# A helical minibinder against a Bacteroides FHA domain

The starting design is a 78-residue minibinder that lays its third helix across strands and loops of its target, an FHA domain protein from Bacteroides. All effects on binding described here, like the structures behind them, are computational estimates that experiments would have to confirm.

Target sequence: MGNGAVIGRRKGDYVSAFASQGYVSGTHARLQKSASGQWEIVDLDSTNGTFVNGNRLSPNVPAVFSIGDIVRIANLDFKVE

Starting design: EEISKEEEKELKAQLEELIKKVESGEDIEAAEQALKRFRRRIRAARARGAKELESIELAFFLAQIAFQARLRAKKKKQ

Backbone model:
């Protein structure tokens, strides 16, 4: 079952949109739902990092995020709405 | 089960069209308006207690991130 989505320049469902984003790794991060139903993002050992509210995530350690948080993929900021 | 299989199918089709608009990058304003319309629809479905929205919400979140990537690429062309 498709319970995760990959963000990256070479892998994921939106590769064409990220292809010009040179700071985004080829396989950068994964989005998922926790067992308790919370949204999580996992950095997949990216070069330029994945951040939640300015805090760089440890590689491969899921981080919970929710509405109002700012998620950063390399140099791309996204306010969760 | 509050959401029908038909409504789920419609939401997925709308999401695919939204993704195409974002990926094309041809009309940023149209993509932004499509994002706003889909957000309202998914919020309404969630408020009804709809099940099986998690995959749709995940894909919608990815579409929003991809939109920001397109917007940033447009700014670099200036």
């Amino acid at each position: 079952m498709g319970n995760g989505a990959v963000i990256g320049r070479r892998k994921g469902d939106y590769v064409s949109a990220f292809a010009s984003q040179g700071y985004v790794s080829g396989t950068h991060a994964r989005l998922q739902k926790s067992a308790s139903g919370q949204w999580e993002i996992v950095d997949l050992d990216s070069t330029n990092g994945t951040f939640v509210n300015g805090n760089r995530l440890s590689p491969n350690v899921p981080a919970v995020f929710s509405i109002g948080d700012i998620v950063r993929i390399a140099n791309l900021d996204f306010k969760v709405e | 089960e509050e959401i029908s299989k038909e409504e789920e199918k419609e939401l997925k089709a709308q999401l695919e069209e939204l993704i195409k608009k974002v990926e094309s990058g041809e009309d940023i304003e149209a993509a932004e308006q499509a994002l706003k319309r889909f957000r309202r629809r998914i919020r309404a479905a969630r408020a009804r207690g709809a099940k099986e929205l998690e995959s749709i919400e995940l894909a919608f979140f990815l579409a929003q991130i991809a939109f920001q990537a397109r917007l940033r690429a447009k700014k670099k062309k200036q």

In the middle of helix 3, binder residues L58, F61, L62 and I65 cover a hydrophobic surface that includes target L31, W39, F65 and F78. Toward one end, binder E54 meets target K33; toward the other, binder A69 meets target F18 and Q21. Helix 1 contributes I19, which rests on target Y14. Each round alters the working design, the best sequence so far. Substitutions are always in the binder, and target residues are labelled as such.

## The two ends of helix 3

Round 1 tests Q68L+A69N. Q68 lies against target F78, while A69 touches target F18 and hydrogen-bonds through its backbone to target Q21. The pair is predicted to diminish binding and is dropped. No reliable pose emerges, so it is only an inference that polar asparagine suits this aromatic neighbourhood poorly; the leucine could also be responsible.

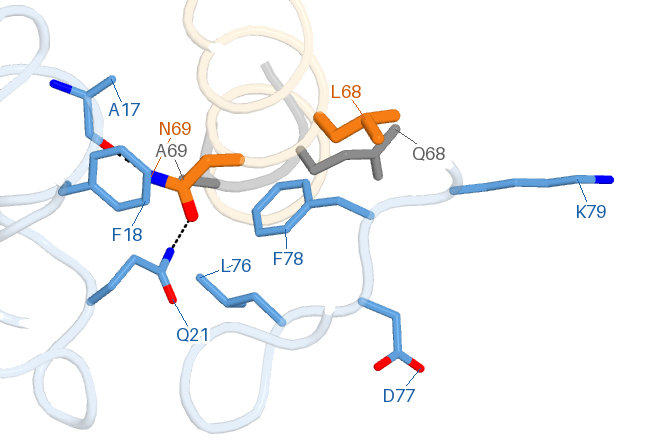
Q68L and A69N near target F18, Q21 and F78, with old side chains gray, new ones orange and target residues blue. Each close-up shows one of several predicted models, with close polar atoms joined by dashes; a bond that most other predictions lack is treated as absent in the text.

Round 2 introduces I19F+E54N, at positions touching target Y14 and K33, respectively. Predicted binding is essentially unchanged, and the starting design stays. F19 still meets target Y14, and N54 hydrogen-bonds to target K33 and reaches target W39, without evident net benefit.

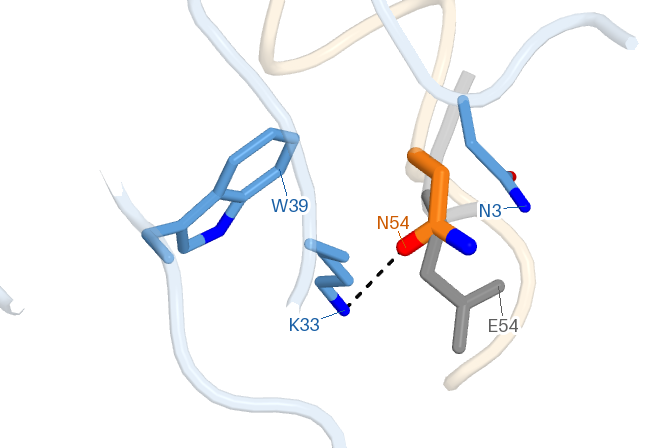
E54N beside target N3, K33 and W39.

In round 3, S24A+S55E+A69V changes two serines with no lasting target contact and the alanine beside target F18 and Q21. Computed binding goes up, and this becomes the working design. V69 keeps both neighbours and adds target F78, although its backbone hydrogen bond is gone; A24 and E55 find no steady partner. Fuller occupation of an aromatic hollow by valine is a plausible cause, though its effect is not isolated.

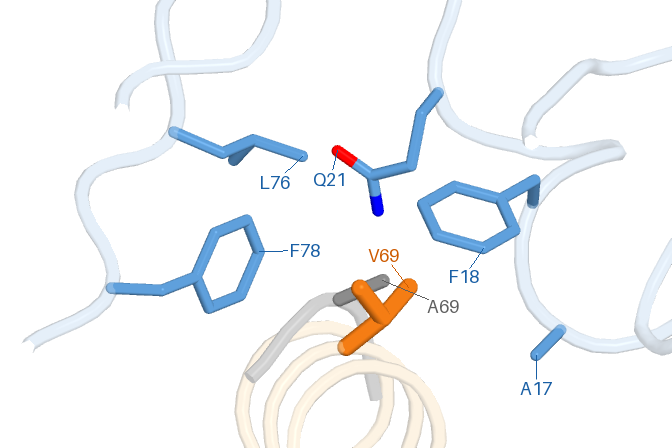
A69V among target F18, Q21 and F78.

Round 4 applies E57S+R72M. E57 hydrogen-bonds to target W39, and R72 bonds to the backbone of target D77 while leaning on target F78. Computed binding holds about level, so neither is kept. The binder shifts: S57 meets target I67 and E81, M72 only grazes target Y23, and binder R39 forms a salt bridge with target E81. Lost contacts with target Y14, K33 and G37 may offset these gains.

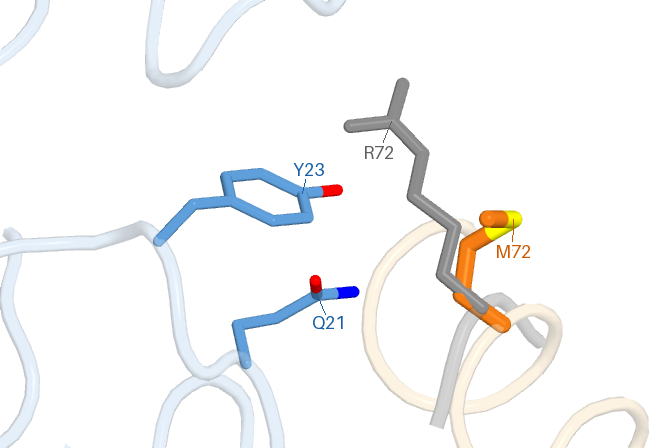
R72M near target Q21 and Y23, with the old binder superimposed on the new pose.

## The hydrophobic centre and the target's N-terminus

Round 5 combines E57R+L62I+Q64T+I65M. Beforehand, E57 bonds to target W39, L62 touches target A5, I7, Y14 and L31, Q64 brushes target E81, and I65 sits on target F18 and F78. The variant is predicted to bind more tightly and is carried forward. R57 lies against target W39, which now hydrogen-bonds to binder E54 and touches binder F61. I62 loses target I7, M65 retains only target F78, and T64 has no steady contact. The benefit may come from neighbours settling more favourably, but no single substitution can claim it.

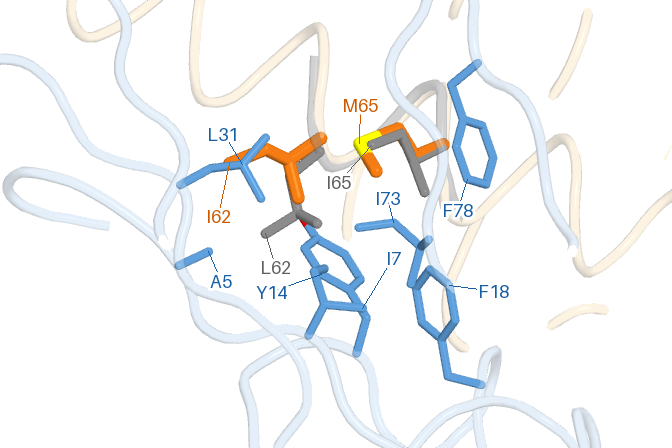
L62I and I65M with target A5, I7, Y14, F18, L31 and F78.

Round 6 makes the single substitution A59N, where alanine touches target M1. It is predicted to stabilize the complex and joins the working design. N59 preserves that contact and hydrogen-bonds to the backbone of target G2 and G4, while binder E16 gains a bond to the backbone of target M1. Glycines leave their backbone accessible, so the amide probably helps secure this loop.

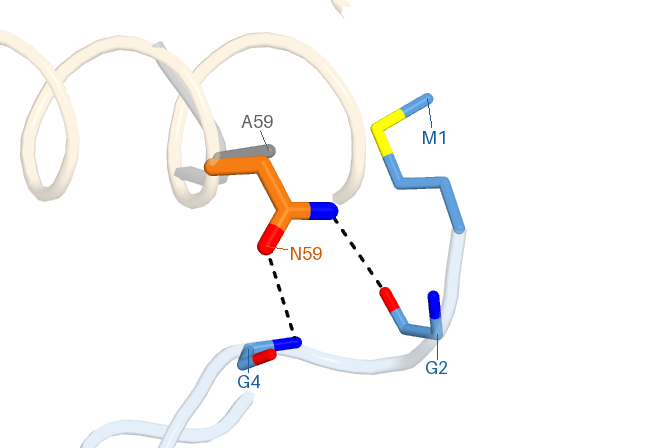
A59N beside target M1, G2 and G4.

Round 7 brings R39K+I62F+M65A+R72K. I62 nestles among target G4, A5, Y14 and L31, M65 touches target F78, R72 skims target L76, and R39 has no stable partner. Predicted binding is sharply reduced, and the set is discarded. The variant cannot be placed with confidence. Crowding by phenylalanine and a gap left by alanine are reasonable but untested explanations.

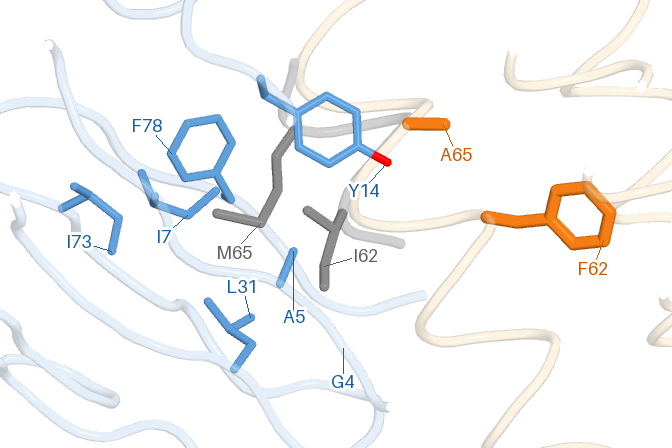
I62F and M65A overlaid on the earlier design's pose, near target A5, Y14, L31 and F78.

Round 8 tries E23D+I62V+R70A. E23 contacts target Y14 and S16, I62 occupies the same site as before, and R70 hydrogen-bonds to target S16 and touches target A17. Computed binding goes down, leaving the working design as it was. D23 makes only glancing contacts, A70 no steady ones, and V62 loses target G4, as do binder L58 and N59. All three side chains are shorter, which suggests insufficient reach.

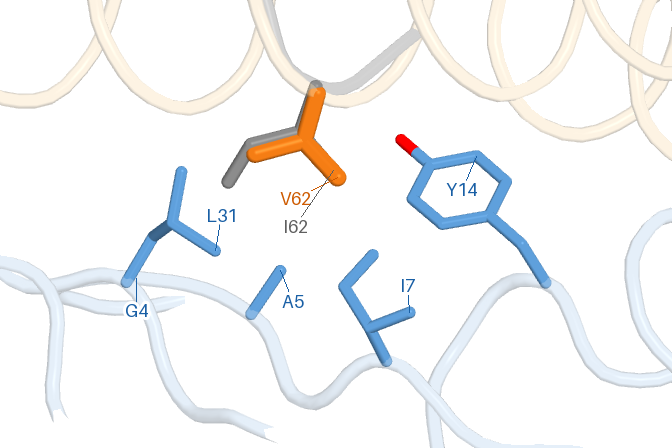
I62V among target G4, A5, Y14 and L31.

In round 9, I19M+L58Y+R72T replaces the isoleucine on target Y14, the leucine contacting target G4, L31, Q32, K33 and W39, and the arginine skimming target L76. The variant is predicted to bind much more weakly and is set aside. Y58 retains only target L31 and W39, M19 and T72 disengage, and helix 1 loses contacts with target M1. Tyrosine may be too bulky here, and new salt bridges to target E81 apparently cannot compensate for the combined losses.

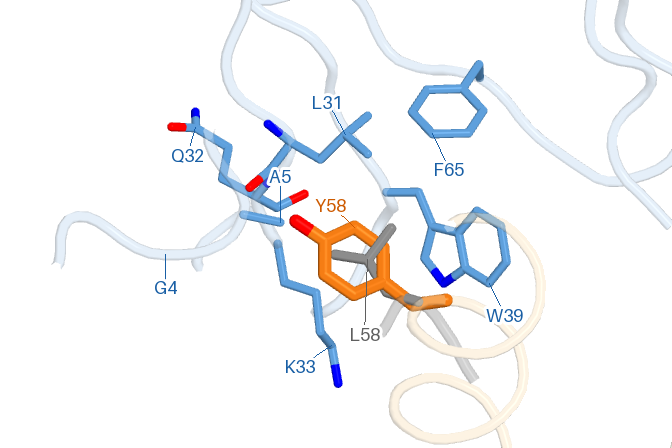
L58Y with target G4, L31, Q32, K33 and W39.

## The rim around target Y14 and S16, and helix 2

Round 10 pairs A31M+R70H. A31, in helix 2, has no steady target contact, whereas R70 bonds to target S16 and touches target A17. The pair is predicted to boost binding and is retained. H70 rests on the same residues without the hydrogen bond, and M31 remains unengaged. Binder V22 now reaches target Y14, and V69 reaches target A17, so closer seating of this rim may explain the gain.

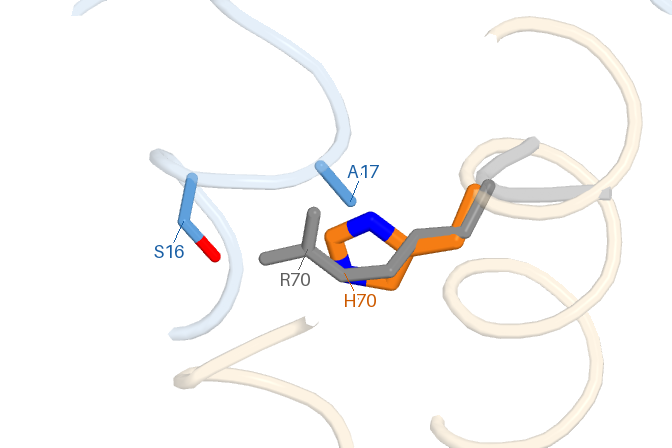
R70H beside target S16 and A17.

Round 11 examines E10D+E23R. E10 has no regular partner on the target; E23 touches target D13 and Y14, and its backbone bonds to target S16. Predicted binding is improved, and both substitutions are adopted. R23 keeps these contacts and adds a hydrogen bond to the backbone of target D13, while D10 gains none. Replacing a negative charge with a positive one beside an aspartate is the likeliest reason, though it is not tested alone.

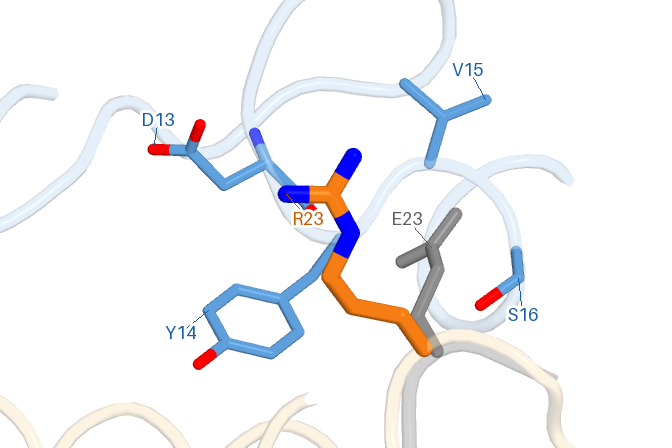
E23R alongside target D13, Y14 and S16.

Round 12 places R40P in helix 2, where the arginine makes no sustained target contact. Computed binding scarcely moves, and the substitution is not kept. P40 is equally uninvolved, which may explain why a residue that usually disturbs helices matters little here.

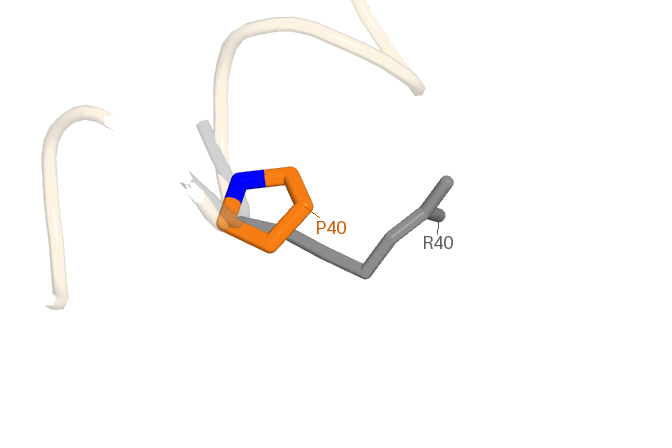
R40P, with no target residue close enough to be drawn.

## Around target W39 and M1

Round 13 tests E54S+L71V. E54 hydrogen-bonds to target W39 through both backbone and side chain, while L71 lacks a steady contact. Predicted binding is about the same, so the working design stands. S54 reproduces both bonds and adds one to the backbone of target G37; V71 stays unengaged. A small hydroxyl side chain seems able to stand in for glutamate.

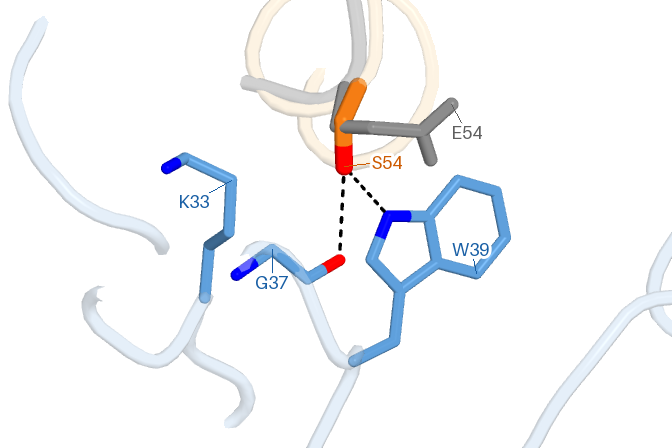
E54S near target K33, G37 and W39.

Round 14 introduces E16P+E54D+E55L+I56V. E16 rests on target M1, which I56 brushes; E54 bonds to target W39, and E55 touches target N3 and K33. The combination is predicted to destabilize the complex and is dropped. P16 loses its contact and D54 keeps only the backbone bond, although L55 and V56 both meet target M1. The missing side-chain bond, or strain from proline in helix 1, could be responsible.

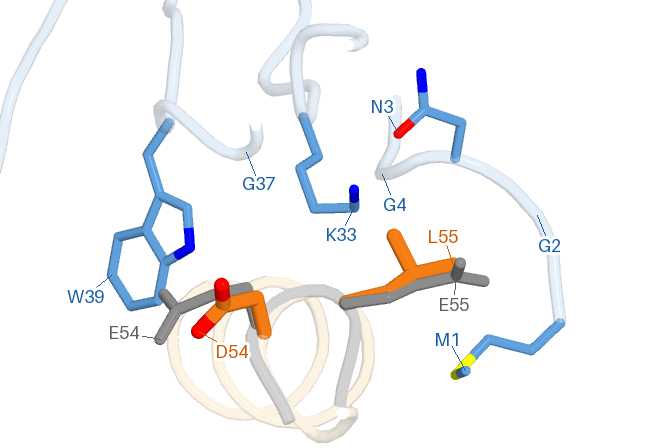
E55L and E54D with target M1, N3, K33 and W39.

In round 15, E16S+N59L+R72P alters the glutamate on target M1, the asparagine bonded to target G2 and G4, and the arginine on target L76. Computed binding goes down steeply, and none is retained. S16 and P72 lose their contacts, while L59 keeps only target M1. Leucine's side chain cannot hydrogen-bond, so the result fits the reading of round 6, although proline may also distort helix 3.

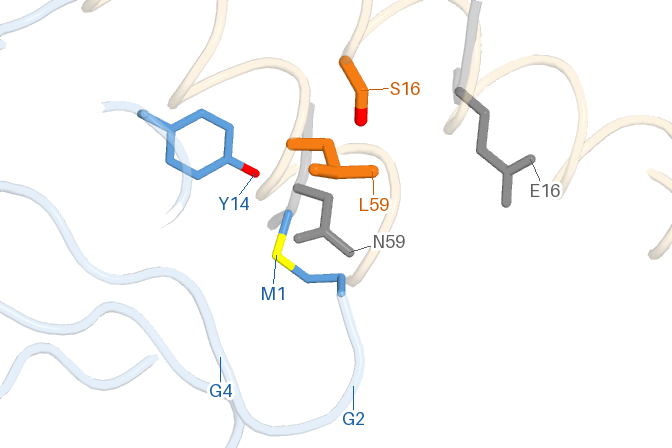
N59L and E16S near target M1, G2, G4 and Y14.

Round 16 applies E16D+F61W+A63K+M65I. E16 touches target M1, F61 sits among target L31, W39, F65 and V80, A63 grazes target Y14, and M65 meets target F78. The set is predicted to diminish binding greatly and is rejected. In a shifted pose, W61 leaves target L31 and W39 for target V71, F78 and K79. D16 disengages, K63 meets target M1, I65 adds target Y14 and F18, and helix 1 loses contacts with target M1 and Y14. Because earlier working designs accommodate I65, the bulky tryptophan is a likelier, though unproven, cause.

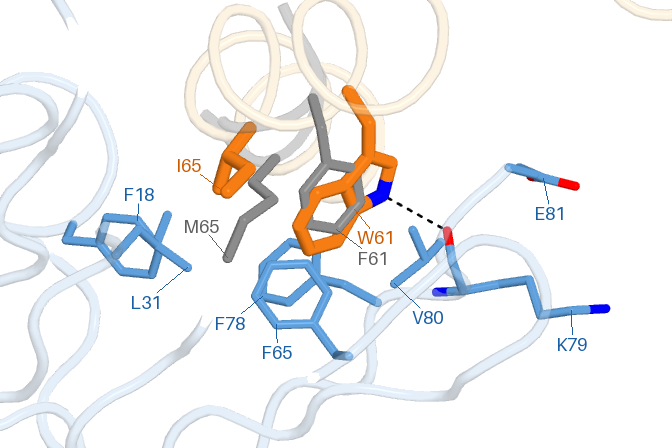
F61W and M65I among target F18, L31, F65, F78, K79 and V80.

## The interface as a whole

The best design is the one from round 11, which is predicted to bind far more tightly than the start. It carries E10D+E23R+S24A+A31M+S55E+E57R+A59N+L62I+Q64T+I65M+A69V+R70H.

Final design: EEISKEEEKDLKAQLEELIKKVRAGEDIEAMEQALKRFRRRIRAARARGAKELEEIRLNFFIATMAFQVHLRAKKKKQ

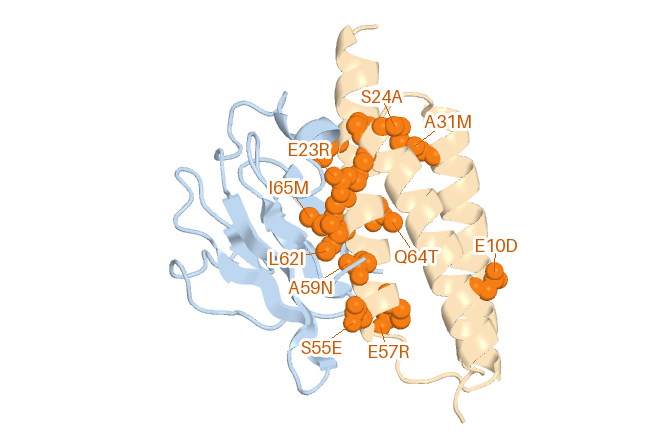
The whole final complex, with the target pale blue, the binder pale orange and side chains that differ from the start as orange spheres.

The predictions favor a hydrophobic face on helix 3: L58, F61 and I62 over the region around target L31 and W39, M65 on target F78, and a compact V69 between target F18 and F78. Around it they favor well-placed polar groups. The clearest case is an amide at position 59 for the backbone of target G2 and G4. Grouped substitutions also support glutamate or serine at 54 for target W39, arginine at 23 beside target D13, and histidine at 70 against target S16 and A17.

The predictions disfavor variants with larger aromatics at 58, 61 or 62, shortened side chains at 23, 62 or 65, leucine at 59, asparagine at 69, or proline at 16 or 72. Each of these appears only alongside other substitutions, so its individual cost remains an inference.